# Side-chain replacements in a minibinder against Immunity protein 51

The target is Immunity protein 51 from Pseudomonadota.

Target sequence: MAISLFCYSSHAAEDVEGILDLLSVRHREFFAGKFLLSSVDDLEGAATCSDSISLEIALEHGMRASCFFLIYLNDKSAAGLLPKVETIIKNALGDSNVLILFNNEERR

Starting binder sequence: MIKLTVNRQGDVFMFRSEEGRIVTAVPVPNEDEVVYNLSFRGRQVEVVIDPERLVEELVEAARRILQ

The predicted pose of the binder on its target:
């Protein structure tokens, strides 16, 4: 079973990219081999398109998202560490500025 | 035949049916093949994709997972 955390954020994509770069260094041993972080997808360009599904999903959960990224569970044995990953991300981005959806469906 | 709106952000695809059901397709790391995992309401399927028919094959897989 594949597990990904879809992380939508109200912060600008380039600010999130900077924060994730710092987190990747700070938590290198924790992430290595267990979790893969995607590049950040900028949704501001998509805001001019009425058919953006990513924006619709975030809005359904109460967030006007500016970007999103994924955290892919690379080693299934690390699934028990997902709550810690979620906490790291929420602390770094601000609890009210990130929406985490388990497999793009269940809010965490 | 289920009609799907296709939305691509980077390598991630999202497919929305007329009723609002959403299938998410995420690339799965693989050294030799293009592999995607499609998910819908707890159902998952991994598919090996012909890169020359990427969107067509993902749409077909999304229709199957919705049926």
């Amino acid at each position: 079973m594949a597990i990904s955390l879809f992380c939508y954020s109200s912060h600008a994509a380039e600010d999130v990219e900077g924060i994730l770069d710092l987190l990747s260094v700070r938590h290198r041993e924790f992430f290595a081999g267990k979790f893969l972080l995607s590049s950040v997808d900028d949704l501001e360009g998509a805001a001019t398109c009425s058919d953006s599904i990513s924006l619709e999903i975030a809005l359904e959960h109460g967030m006007r998202a500016s970007c999103f990224f994924l955290i892919y569970l690379n080693d299934k044995s690390a699934a028990g560490l997902l709550p810690k990953v979620e906490t790291i991300i929420k602390n770094a981005l601000g609890d009210s500025n990130v929406l985490i959806l388990f497999n793009n469906e269940e809010r965490r | 035949m289920i009609k799907l709106t296709v939305n691509r952000q980077g390598d991630v695809f999202m497919f929305r049916s007329e009723e609002g059901r959403i299938v998410t397709a995420v690339p799965v790391p693989n050294e030799d093949e293009v592999v995607y995992n499609l998910s819908f309401r707890g159902r998952q399927v991994e598919v090996v994709i012909d890169p020359e028919r990427l969107v067509e094959e993902l749409v077909e897989a999304a229709r199957r997972i919705l049926q």

Every structure here is computed, and every statement about binding is a prediction drawn from a modelled interface rather than a measurement.

## Design 1: T5Q

Swapping in T5Q is predicted to leave the binder about as good as before. On the binder's first strand, T5 only grazes target I53, and the longer glutamine rests against it more fully. That extra packing apparently counts for little, and the starting sequence remains the current lead.

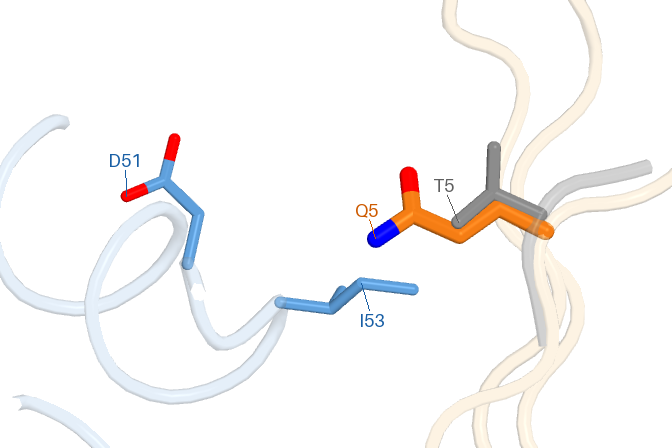
T5Q beside target D51 and I53, with the old side chain in gray, the new one in orange and target residues in blue. Dashes in these pictures mark polar contacts in a single prediction; the description keeps to bonds found in a majority of the models.

## Design 2: R41K

Per the model, R41K probably does not alter affinity for the target. This binder loop residue hydrogen-bonds to target E105 through its backbone, and lysine preserves both that bond and the positive charge. The current lead keeps R41.

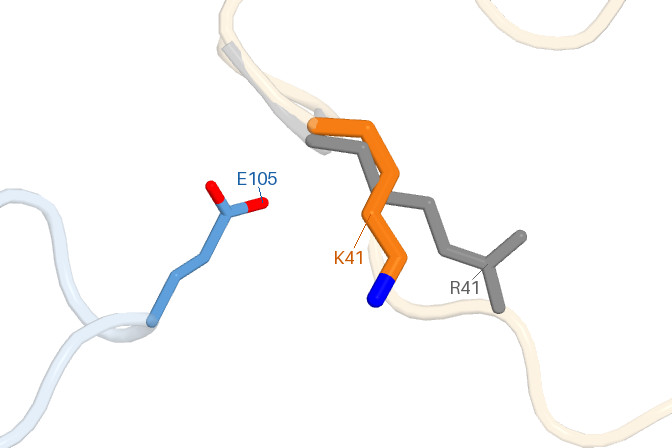
R41K next to target E105.

## Design 3: M14Q

With M14Q, predicted binding goes down. M14, on the binder's second strand, lies against target F6, I53 and S54, whereas the glutamine variant cannot be placed reliably. The likely trouble is that a polar amide, though similar in length, is a poor substitute for methionine against an aromatic ring and an isoleucine. M14 stays.

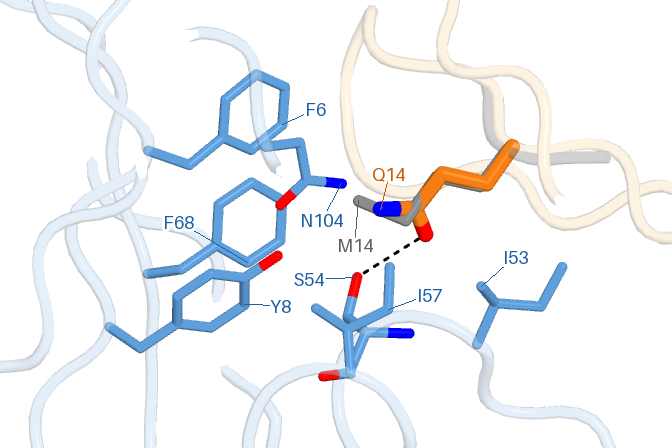
M14Q among target residues including F6, I53, S54 and F68.

## Design 4: V28Y

The V28Y variant is expected to bind the target about as well as the current lead. V28 sits in a binder loop and just brushes target Y72, while tyrosine leans on target A2 instead. The exchange brings no clear benefit and is not kept.

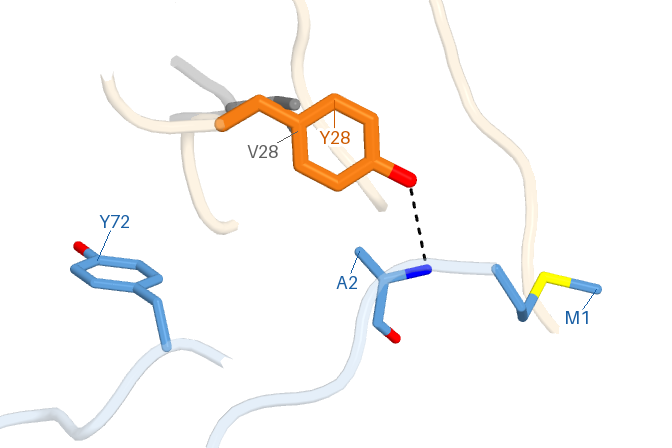
V28Y with target M1, A2 and Y72.

## Design 5: S39T

Swapping in S39T makes a far stronger binder in the prediction. The contacts do not explain it: on the binder's fourth strand, serine and threonine alike only skim target N103 and E105. Threonine is β-branched and generally favors strands, so it may steady the binder's sheet. This design becomes the current lead.

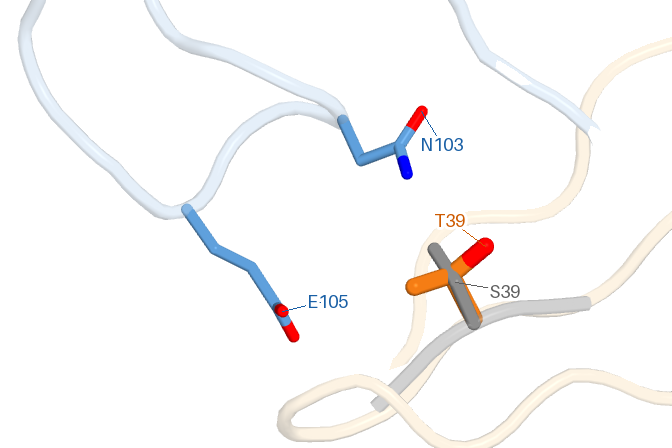
S39T near target N103 and E105.

## Design 6: N7E

Per the model, N7E probably boosts affinity by a wide margin. In the current lead, N7 on the first strand touches target I53 and hydrogen-bonds to the backbone of I53 and S54. Glutamate keeps all of this, adds hydrogen bonds to the side chains of target S52 and S54, and packs against S52. Binder M14 also picks up target F68.

Target I53 and S54 lie at the start of a helix, where exposed backbone NH groups typically welcome a negative charge. With serine hydroxyls alongside, this looks like a natural site for a carboxylate. The current lead is now N7E/S39T.

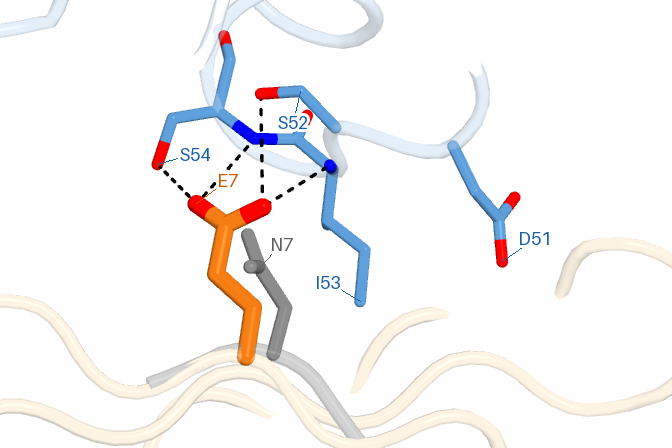
N7E with target D51, S52, I53 and S54.

## Design 7: T39S

With T39S, computed binding drops sharply. Restoring serine loses a glancing contact with target N103 and retains one with E105, which seems too little to account for the effect. The reversal does show that threonine's predicted advantage persists with E7 present, and T39 stays.

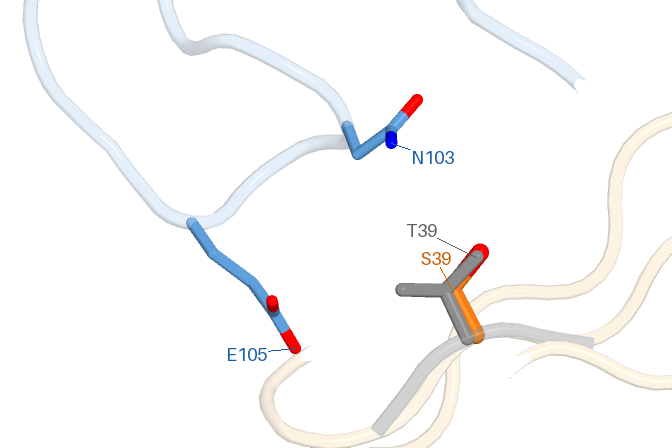
T39S beside target N103 and E105.

## Design 8: V12R

The V12R variant is predicted to bind the target far worse. V12, on the binder's second strand, sits on F6 and L70 of the target's sheet, and with arginine the model finds no trustworthy arrangement. A long, charged side chain probably cannot fit this hydrophobic patch or stay solvated there. The current lead keeps V12.

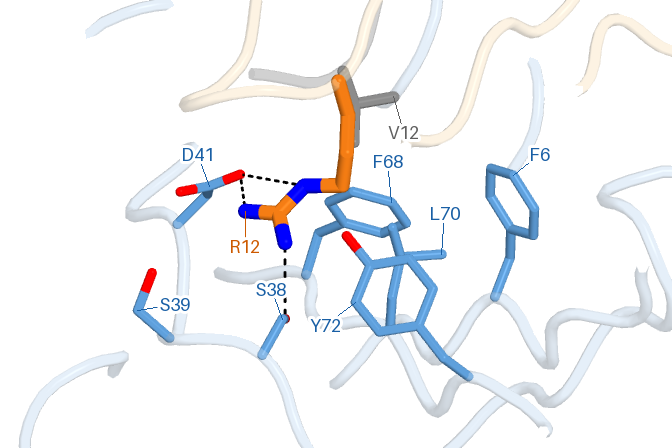
V12R among target residues including F6, D41, L70 and Y72.

## Design 9: T5Q

Swapping T5Q into the current lead is expected to leave it a stronger binder. T5 makes only marginal contact with target D51 and I53, while glutamine packs against I53 and hydrogen-bonds to the backbone of D51. Binder M14 loses its contact with target F68.

The same replacement was neutral in the starting sequence, where it made no bond to D51. Perhaps neighboring E7 now holds the strand where glutamine can reach, although T39 is also new and their roles are not separated. T5Q/N7E/S39T becomes the current lead.

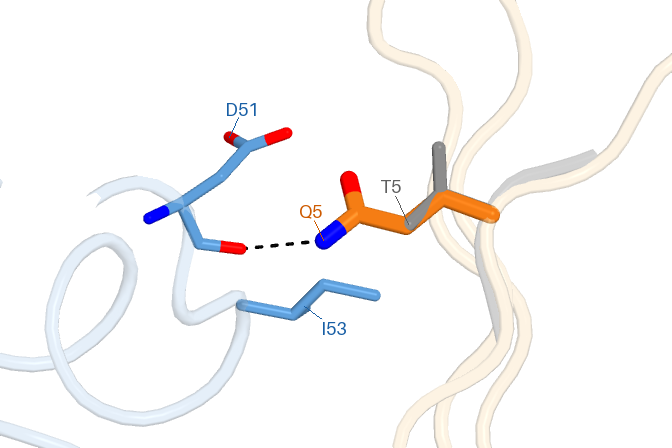
T5Q with target D51 and I53.

## Design 10: E7L

Per the model, E7L probably lowers affinity a great deal. Leucine's side chain can make none of the hydrogen bonds that E7 forms with target S52, I53 and S54, and the variant has no dependable placement. This supports the idea that the site rewards polar bonding more than bulk. E7 is retained.

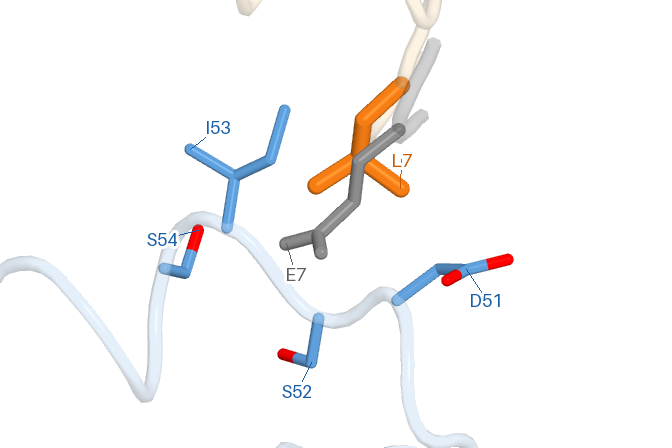
E7L beside target D51, S52, I53 and S54.

## Design 11: Q9V

With Q9V, predicted binding stays put. At this position on the binder's first strand, valine touches target D41, L43 and F68 just as glutamine does, although binder G10 loses its backbone hydrogen bond to D41. The amide seems dispensable, but with nothing gained the current lead keeps Q9.

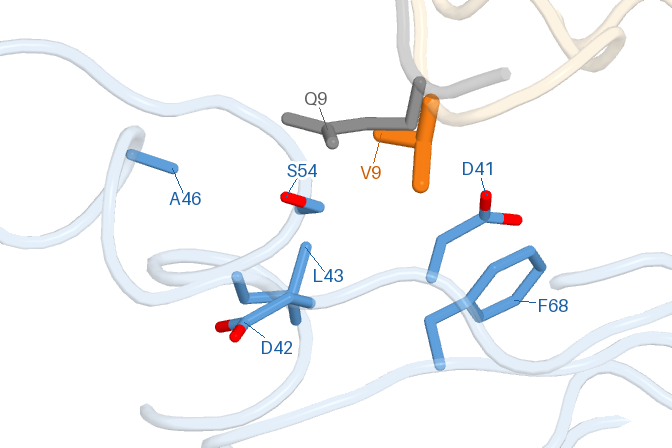
Q9V among target residues including D41, L43 and F68.

## Design 12: Q44V

The Q44V variant binds the target far worse in the model. Q44, on the binder's fifth strand, lies against target A2 and hydrogen-bonds to its backbone. Valine does neither and only grazes target N103. Target Y72 also trades binder P29 for V26, and binder M14 gains target F68. Losing the hold on the target's N-terminus may let the binder shift, and the replacement is dropped.

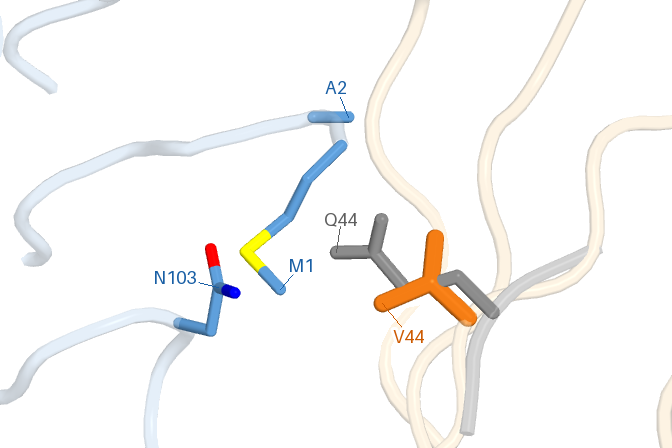
Q44V with target M1, A2 and N103.

## Design 13: R16K

Swapping in R16K is predicted to give an equally good binder. From the binder's second strand, R16 forms salt bridges with target D51 and E56 and rests on I53. Lysine keeps the E56 bridge and the I53 contact, which suggests that the D51 bridge adds little. R16 stays.

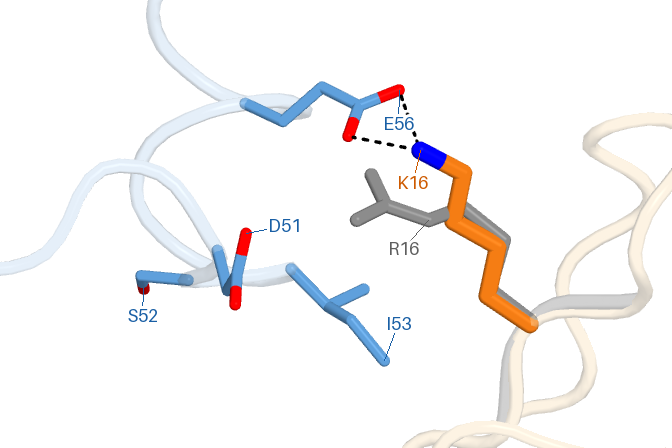
R16K near target D51, S52, I53 and E56.

## Design 14: Q44L

Per the model, Q44L probably weakens affinity severely. Leucine reaches target M1 but gives up the packing and hydrogen bond at A2. Target Y72 again passes from binder P29 to V26, binder T39 settles against target N103, and binder G10 loses its bond to target D41. The new packing apparently cannot make up for the losses, so Q44 remains.

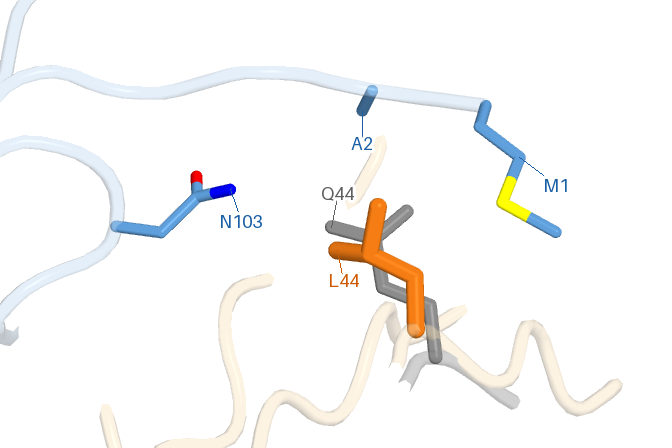
Q44L beside target M1, A2 and N103.

## Design 15: G10Y

With G10Y, modelled binding falls steeply. G10, in the loop between the binder's first two strands, makes a backbone hydrogen bond to target D41, a residue that tyrosine scarcely reaches. Binder E7, Q9 and P29 lose packing against target S52, L43 and Y72 respectively, while binder M14, R16 and V26 gain it against target F68, E56 and Y72.

Q9V lost the same hydrogen bond with no predicted cost, so the likelier cause is that the turn needs glycine's small size or backbone freedom. G10 is kept.

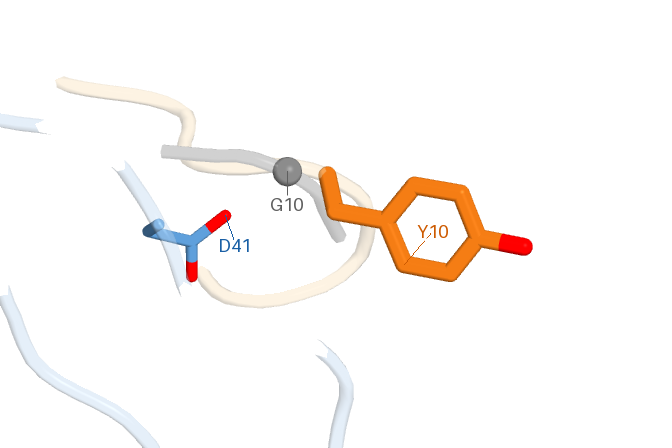
G10Y next to target D41.

## Design 16: Q44I

The Q44I variant is expected to bind much worse. Like leucine, isoleucine touches target M1 and loses the bond to A2. Binder N37 also leaves A2, and target Y72 once more swaps binder P29 for V26. Valine, leucine and isoleucine all fare alike, which points to the missing amide more than to shape. The current lead is unchanged.

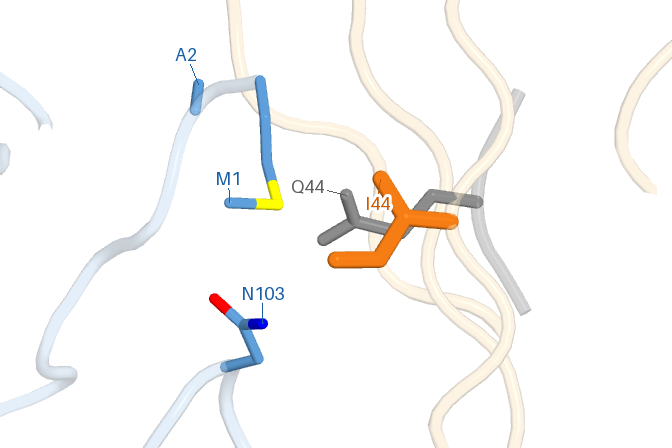
Q44I near target M1, A2 and N103.

## Design 17: G42K

Swapping in G42K leaves a weaker binder in the prediction. G42, in a binder loop, hydrogen-bonds through its backbone to target E105. Lysine makes no consistent contact with the target, despite a charge that could complement E105. Glycine probably permits the loop shape that presents the backbone, and it stays.

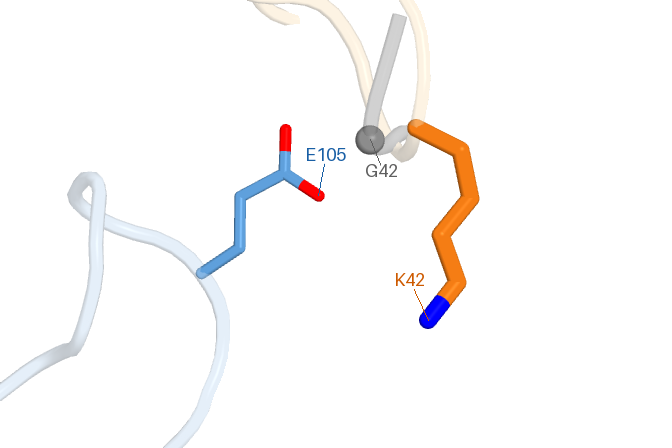
G42K beside target E105.

## The best design and what this target wants

The best design overall is T5Q/N7E/S39T, from design 9. It is predicted to bind far better than the start, and its interface is modelled with confidence.

Final binder sequence: MIKLQVERQGDVFMFRSEEGRIVTAVPVPNEDEVVYNLTFRGRQVEVVIDPERLVEELVEAARRILQ

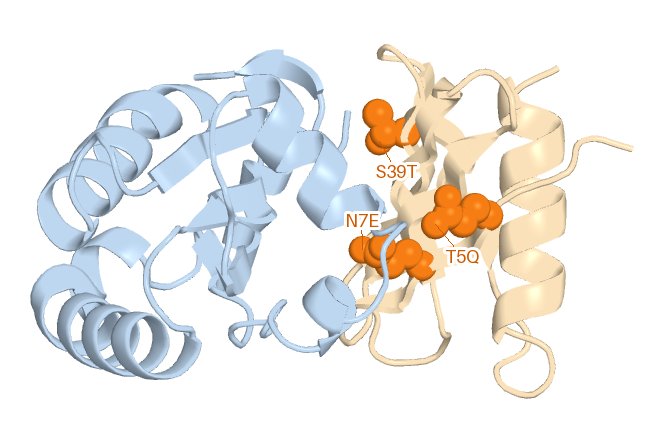
The whole final complex, with the target in pale blue, the binder in pale orange and the T5Q/N7E/S39T side chains as orange spheres.

The predictions favor a nonpolar center, with binder V12 and M14 covering target F6, L70 and I53. Binder I22, T24 and V26 adjoin or share this surface, though none was varied. Around that center, they favor side chains that hydrogen-bond to the target's backbone: glutamate at binder position 7 for the start of the helix at I53 and S54, glutamine at 44 for A2, and glutamine at 5 for D51, the last helping only in the N7E/S39T background. Threonine is strongly preferred to serine at binder position 39, possibly because it supports the strand.

The model is indifferent to the binder replacements Q9V, R16K, V28Y and R41K. It disfavors arginine at 12 or glutamine at 14 in the nonpolar center, aliphatic side chains in place of E7 or Q44, and large residues in place of the loop glycines G10 and G42.